Engineer: What is the target?

Analyst: It is 4-carboxymuconolactone decarboxylase from Bacillota, possibly just one domain of it. The site is mostly helical, with an adjoining loop, and mixes hydrophobic and charged side chains.

Engineer: The target sequence is: MANGRYEQGLKVLKELNGSEDFPPLEAIRSFYPAFADFIVSNGFADVYTRPGLDVKQRELVTLSSLITQGAADQLDFHIHAALNVGLSPTEIVELVLHCSAYVGFPKAIAALGVVMRIFKERGVQI

The starting binder, a nanobody, is: EVQLVESGGGLVQTGDSLRLSCAASGSDIGDLWTAWFRQAPGKQRELVARVDPDGEIKYADFAKVRFTISRDTAKQTVYLQMSSLRPEDTAVYYCAVWKGWTRYWGQGTQVTVSS

A model of the two together, with the target as the first chain:
Amino acid sequence: MANGRYEQGLKVLKELNGSEDFPPLEAIRSFYPAFADFIVSNGFADVYTRPGLDVKQRELVTLSSLITQGAADQLDFHIHAALNVGLSPTEIVELVLHCSAYVGFPKAIAALGVVMRIFKERGVQI
Amino acid sequence: EVQLVESGGGLVQTGDSLRLSCAASGSDIGDLWTAWFRQAPGKQRELVARVDPDGEIKYADFAKVRFTISRDTAKQTVYLQMSSLRPEDTAVYYCAVWKGWTRYWGQGTQVTVSS
């Protein structure tokens, strides 16, 4: 069992994911436990619990980075997370629109496609 | 893109059995986490049962005795066998898969259990 940092990271993950059950992390843990521990302890606990930025601000930074990378799989998770932590649908679309000026329309349109699908799934209106 | 279509729901009596099916296309479900969730009116969607690629199964407490999840990778279908149904099992049942960190849902199938 991991230390208190790990348990803090699980709380962050639950807040972002909306539930405790997250099979993709469990698969990583089954394959290589240390990698899963690092994701939870460092990725979620150490970064997301720091003062200076709140969780909504951190999700905007994360989304911008994922859009730039074109990491659609991780973007799916974090768009749900953004809604879960209270970013509005308008704020999310405006983020994608803003990114178009810096990463170009191909990556921005790909990100918008993920947003549109998730908004449809969740019954979200702008 | 993974597509999921549930079937097998309907109106049944307390104590009846029902088998739900989820036909998958667009990816090999043998490589994916597959699950059944349910959502009763006014409640959050909750896990019923899950199968990982290695065949390990997890059940919610309410499902451990009465429900069985299985899959047929040759037919690309996930099943939920429900026995001894009760009115509290009334819900829309959803098939779900995770491909990487992306989650896909079917449209759901209604199960209604009358007393």
């Amino acid at each position: 069992m991991a230390n208190g940092r790990y348990e803090q990271g699980l709380k962050v993950l639950k807040e972002l994911n909306g539930s405790e059950d997250f099979p993709p992390l469990e698969a990583i843990r089954s394959f290589y436990p240390a990698f899963a521990d690092f994701i939870v302890s460092n990725g979620f606990a150490d970064v997301y619990t720091r003062p200076g930025l709140d969780v909504k601000q951190r999700e905007l930074v994360t989304l911008s980075s994922l859009i730039t990378q074109g990491a659609a799989d991780q973007l799916d998770f974090h768009i749900h997370a953004a809604l879960n932590v209270g970013l509005s649908p308008t704020e999310i679309v405006e983020l994608v629109l803003h990114c178009s000026a810096y990463v170009g329309f191909p990556k921005a349109i790909a990100a918008l496609g993920v947003v549109m699908r998730i908004f449809k799934e969740r019954g979200v209106q702008i | 893109e993974v597509q999921l279509v549930e079937s097998g729901g309907g109106l049944v009596q307390t104590g009846d059995s029902l088998r739900l099916s989820c036909a998958a296309s667009g990816s090999d479900i043998g490589d994916l986490w597959t699950a059944w969730f349910r959502q009763a009116p006014g409640k959050q969607r909750e896990l019923v049962a899950r199968v990982d690629p290695d065949g390990e199964i997890k059940y919610a407490d309410f499902a451990k005795v009465r429900f069985t999840i299985s899959r047929d990778t040759a037919k690309q279908t996930v099943y939920l066998q429900m026995s001894s149904l009760r009115p509290e099992d009334t819900a829309v049942y959803y098939c779900a898969v995770w491909k990487g960190w992306t989650r896909y849902w079917g449209q759901g199938t209604q199960v209604t259990v009358s007393s």

How do they meet?

Analyst: Every structure and binding effect here is computed, not measured. Numbering runs sequentially along each chain, without an antibody scheme. The binder's Trp33 in CDR1 rests on the target's Pro23 and Ala27. In CDR2, Arg50 forms salt bridges with target Asp21 and Glu26, and Lys58 with Asp21. In CDR3, Trp98 lies against target Pro23 and Pro24, while Trp101 and Thr102 reach the helix carrying Asp73.

Engineer: The starting binder is our incumbent, the best design so far. What happens with Arg50Glu, Trp101Phe and Thr102Ile together?

Analyst: The combination is predicted to be damaging. No reliable pose emerges. Glu50 would bring negative charge near target Asp21 and Glu26, Phe101 offers a smaller ring, and Ile102 lacks the hydroxyl that bonded to target Asp73. Any of these could contribute.

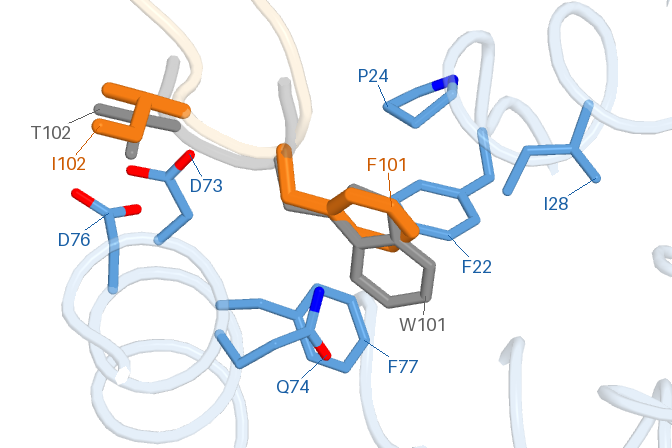
Trp101Phe and Thr102Ile near target Phe22, Asp73 and Phe77, with old side chains gray, new ones orange and target residues blue. In every panel, a dashed line is a polar contact in that particular model; the text counts only contacts that most of the models share.

Engineer: And Arg50His alone?

Analyst: It is predicted to be tolerated, with little change. The shorter histidine gives up both salt bridges and the contact with target Pro23, only grazing Asp21, which binder Leu47 now touches. Those bridges appear dispensable.

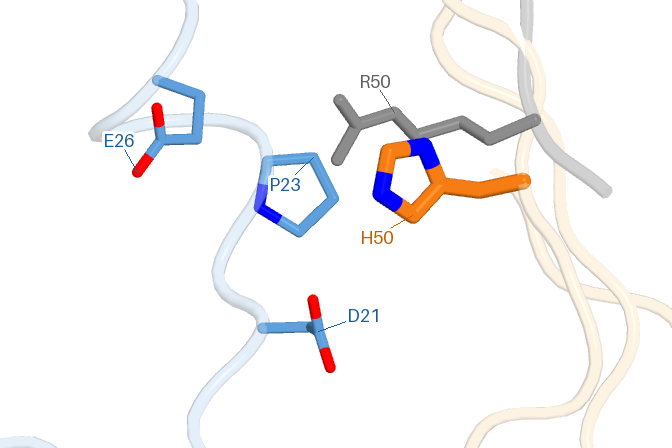
Arg50His with target Asp21, Pro23 and Glu26.

Engineer: What about Arg50Lys?

Analyst: By the score, it is level with the incumbent. Lysine keeps the positive charge and the bridge to target Glu26, but loses Asp21 and Pro23. Elsewhere, binder Tyr104 meets target Arg117. Arg50 stays.

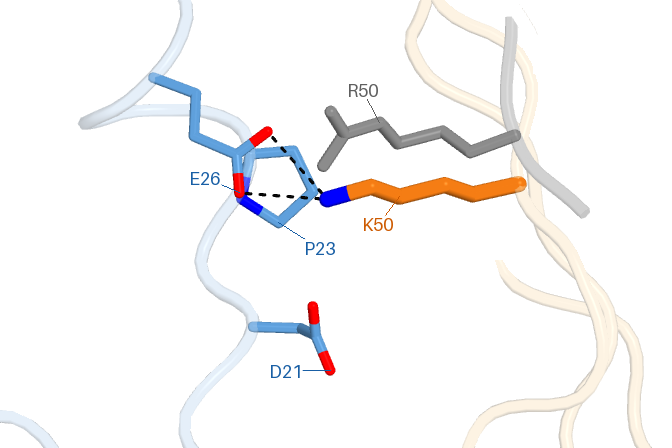
Arg50Lys beside target Asp21, Pro23 and Glu26.

Engineer: How does Arg103Phe, in CDR3, fare?

Analyst: The calculation disfavors it. Arginine only brushes target Asn17, Asp76, His80, Arg117 and Glu121, yet with phenylalanine the binder has no dependable placement. A rigid aromatic ring may fit this polar area poorly, though such faint contacts cannot establish that.

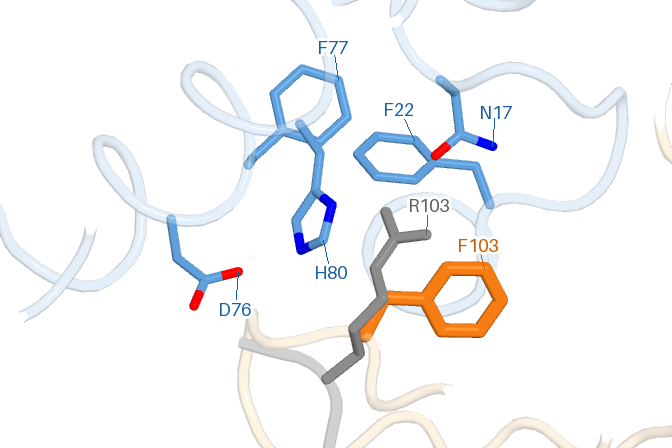
Arg103Phe near target Asn17, Asp76 and His80.

Engineer: What does Lys58Asn do?

Analyst: This replacement is predicted to be neutral. The short, uncharged asparagine loses the salt bridge to target Asp21 and finds no lasting partner, and binder Arg50 lets go of Glu26. Again, charge pairing here seems to contribute little. The incumbent stands.

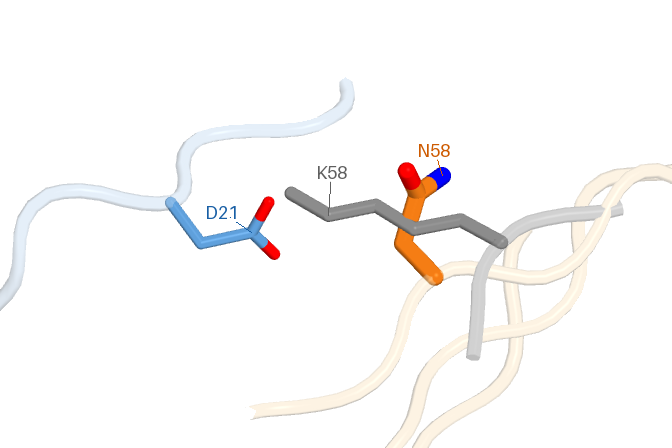
Lys58Asn and target Asp21.

Engineer: And Trp33Tyr, in CDR1?

Analyst: It is superior by the score and becomes the incumbent. Tyrosine keeps an aromatic face against target Pro23 and Ala27 and adds a hydrogen bond to the Ala27 backbone. That bond may help, even as binder Arg50 loses its bridge to Glu26.

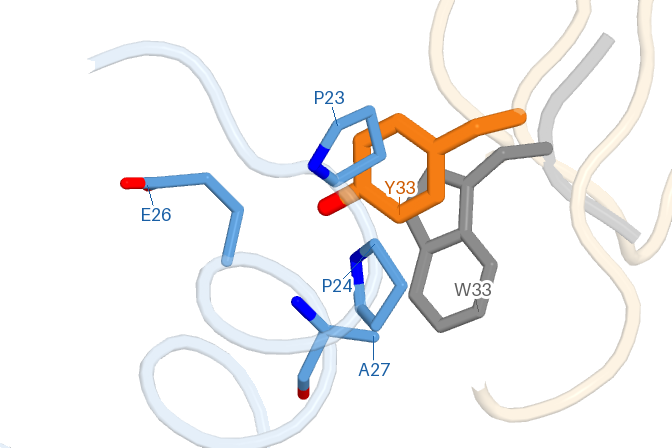
Trp33Tyr with target Pro23, Pro24, Glu26 and Ala27.

Engineer: With Tyr33 in place, what about Trp101Lys?

Analyst: The prediction is that it is severely damaging. Tryptophan nestles among target Phe22, Pro24, Ile28, Asp73, Gln74 and Phe77, with its backbone bonded to Asp73. The lysine design has no credible pose. A slender, charged chain probably cannot substitute for a broad ring in this largely hydrophobic patch.

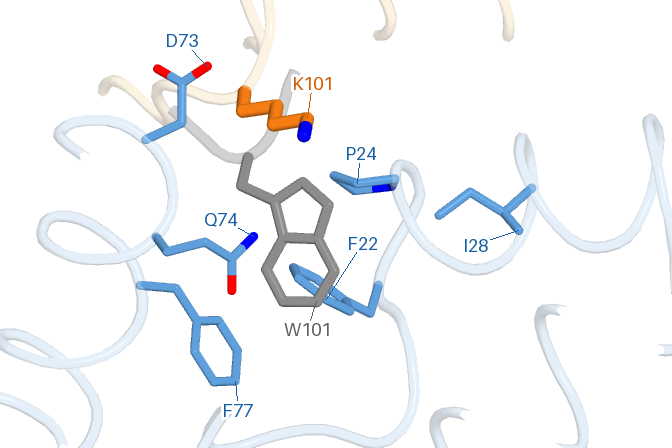
Trp101Lys among target Phe22, Pro24, Ile28 and Phe77.

Engineer: Suppose we combine Tyr33Asp, Trp101Tyr and Arg103His.

Analyst: That design is inferior by the score. Its position on the target is uncertain. Asp33 removes the ring covering target Pro23 and Ala27, Tyr101 is smaller and more polar than tryptophan, and His103 replaces a loosely engaged arginine. Their effects cannot be separated.

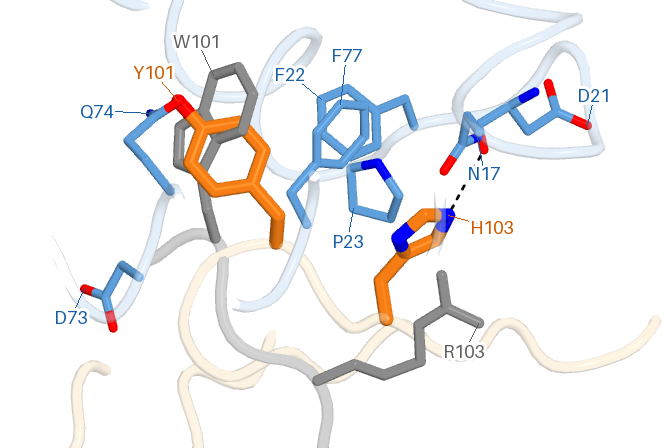
Trp101Tyr and Arg103His near target Asn17, Phe22, Asp73 and Phe77.

Engineer: What comes of Arg103Asn?

Analyst: The calculation favors it, so Asn103 joins Tyr33 in the incumbent. Arginine's glancing contacts give way to a hydrogen bond from the binder backbone to target Asp76. Binder Glu1 also reaches target Arg117, while Thr102 loses its backbone bond to Asp73. A smaller side chain may let the loop settle against Asp76.

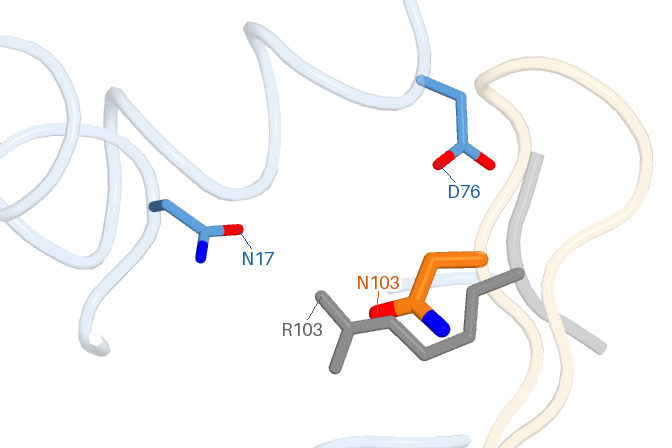
Arg103Asn with target Asn17 and Asp76.

Engineer: What if we now reverse the earlier replacement with Tyr33Trp?

Analyst: The reversal is predicted to be tolerated, with essentially no change. Both rings cover target Pro23 and Ala27, and binder Arg50 loses some packing against Asp21. Tyrosine's bond to Ala27 is already absent from this incumbent, so its earlier advantage may depend on context. Tyr33 is retained.

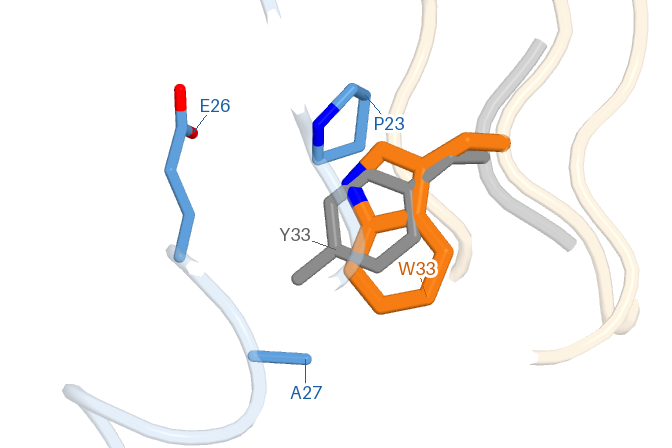
Tyr33Trp beside target Pro23, Glu26 and Ala27.

Engineer: And Asp31Thr, Tyr33Trp and Asn103Leu as a set?

Analyst: They are disfavored by the calculation. Position 31 makes no stable contact either way, and Trp33 adds target Pro24. Leu103 loses the backbone bond to Asp76 and merely skims Asn17 and Ser19. Binder Trp101 trades Ile28 and Asp73 for Phe44, Thr102 moves its hydrogen bond from Asp73 to Asp76, and Trp98 gains Asp21. Since Tyr33Trp alone is neutral, this CDR3 rearrangement is a plausible cause, but neither other replacement is isolated.

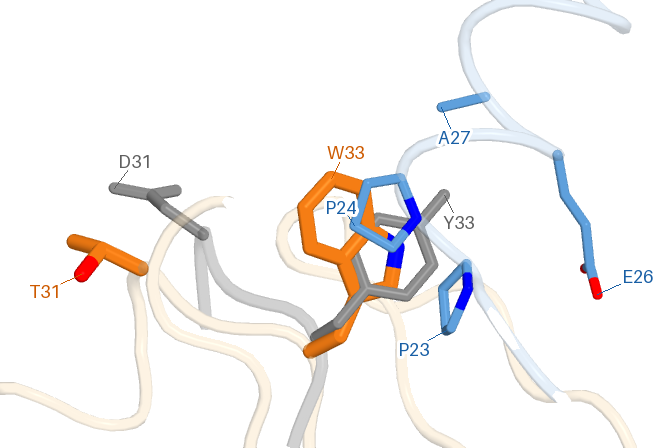
Tyr33Trp and Asp31Thr with target Pro23, Pro24, Glu26 and Ala27.

Engineer: How about Arg50Gln, Lys58Arg and Asn103Asp?

Analyst: Together they are predicted to be highly damaging. No trustworthy pose results. Gln50 cannot form a salt bridge with target Asp21, although Arg58 keeps its positive charge. Asp103 would put an acid near target Asp76, so repulsion is possible, but no single replacement can be blamed.

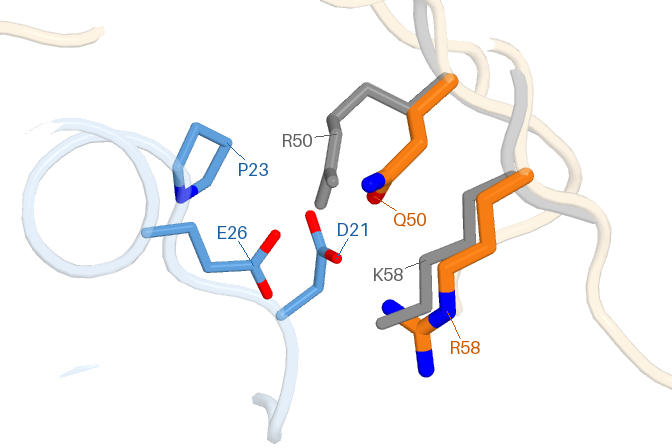
Arg50Gln and Lys58Arg, laid onto the earlier design's pose, with target Asp21, Pro23 and Glu26.

Engineer: What is the effect of Thr102Ala, in CDR3?

Analyst: It is predicted to be advantageous, and the incumbent takes on Ala102. Alanine still lies against target Asp76 but gives up threonine's hydrogen bond to Asp73, and binder Glu1 leaves Arg117. These losses do not explain the gain; perhaps a small residue simply fits better.

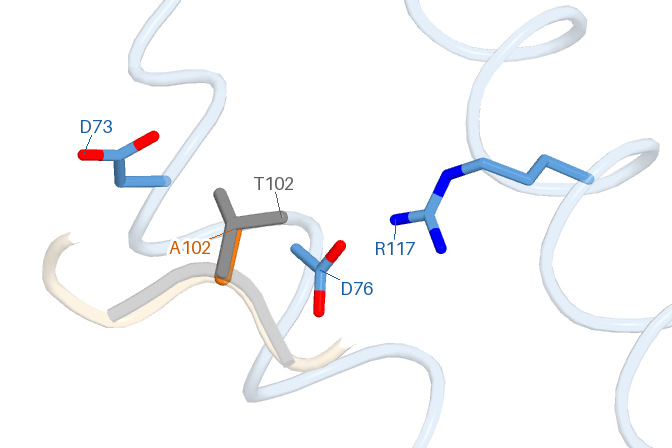
Thr102Ala with target Asp73, Asp76 and Arg117.

Engineer: And Trp98Leu, in the same loop?

Analyst: By the score, it is far inferior. Leucine still touches target Pro23 and Pro24, but binder Tyr33 loses Ala27 and Trp101 loses Ile28. New contacts from binder Glu1 and the Asn103 backbone to target Arg117 do not compensate. The large ring may brace its aromatic neighbors as well as cover the prolines.

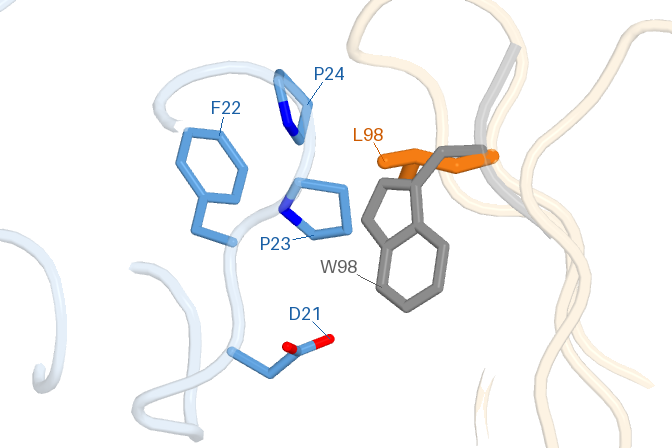
Trp98Leu near target Asp21, Phe22, Pro23 and Pro24.

Engineer: What does Ala102Lys give?

Analyst: It is disfavored by the calculation. Lysine extends alanine's contact with target Asp76 to Ala72 and Asp73, yet forms no salt bridge with either acid. More contact need not mean a better fit, and this position seems to prefer little bulk. Ala102 stays.

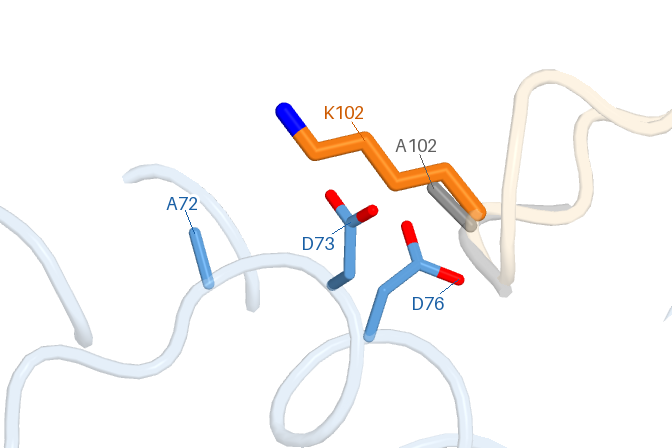
Ala102Lys with target Ala72, Asp73 and Asp76.

Engineer: What about Asp54Lys, Gly100Ser and Asn103Ile?

Analyst: This design is superior by the score and replaces the incumbent. In CDR2, Lys54 grazes target Ser30, where aspartate had no steady partner. Ser100 rests on Asp73, which glycine hardly reached. Ile103 keeps the backbone bond to Asp76, swaps the one to His80 for packing, and gains a backbone bond to Arg117. Binder Leu47 loses Asp21, and Trp101 loses packing against Asp73. Closer CDR3 seating may explain the gain, but the credit belongs to the set.

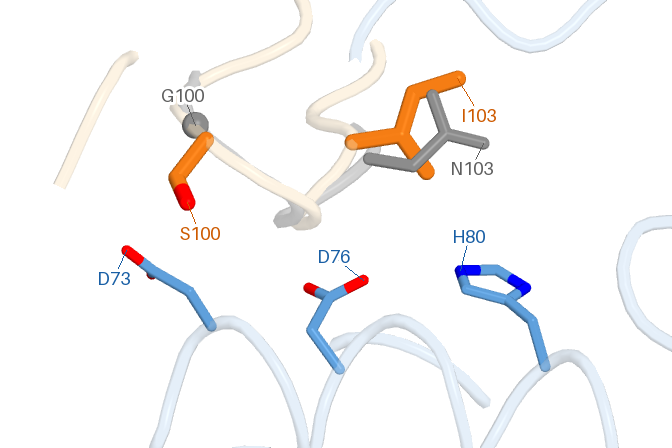
Asn103Ile and Gly100Ser with target Asp73, Asp76 and His80.

Engineer: Which design is best overall?

Analyst: That one, carrying Trp33Tyr, Asp54Lys, Gly100Ser, Thr102Ala and Arg103Ile relative to the start. It is far superior to the starting binder by the score, with moderate confidence in its predicted interface.

Its sequence is: EVQLVESGGGLVQTGDSLRLSCAASGSDIGDLYTAWFRQAPGKQRELVARVDPKGEIKYADFAKVRFTISRDTAKQTVYLQMSSLRPEDTAVYYCAVWKSWAIYWGQGTQVTVSS

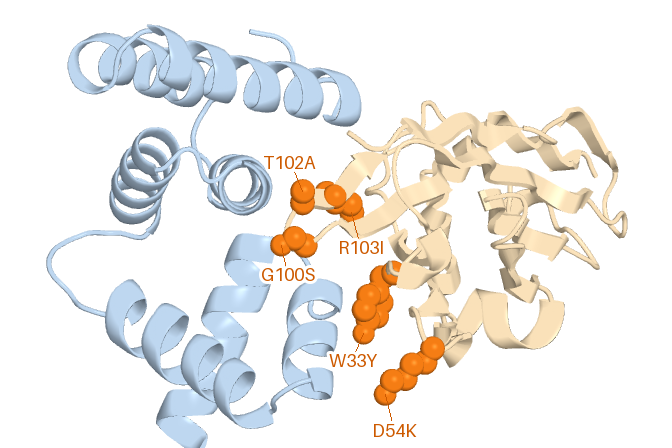
The whole final complex, with the target pale blue, the binder pale orange and side chains that differ from the start as orange spheres.

Engineer: So what does this target want from a binder?

Analyst: The predictions favor an aromatic core. Binder Trp101 ends up against target Phe22, Pro24, Ile28, Ile39, Phe44, Gln74 and Phe77, Trp98 covers Pro23 and Pro24, and tyrosine or tryptophan at 33 covers Pro23 and Ala27.

Beside that core, they favor a small residue at binder position 102 and a backbone at 103 that bonds to target Asp76, as seen with asparagine or, alongside Ser100 and Lys54, isoleucine. Binder Tyr104 and framework Trp105 extend the interface to target Arg117 and Glu121, though neither is varied. Binder positions 50 and 58 face the acidic Asp21 region but individually tolerate losing their salt bridges.

The calculations argue against leucine at binder position 98, lysine at 101 or 102, and phenylalanine at 103. Acids at 33, 50 or 103 also look unpromising, although that evidence comes only from combined replacements.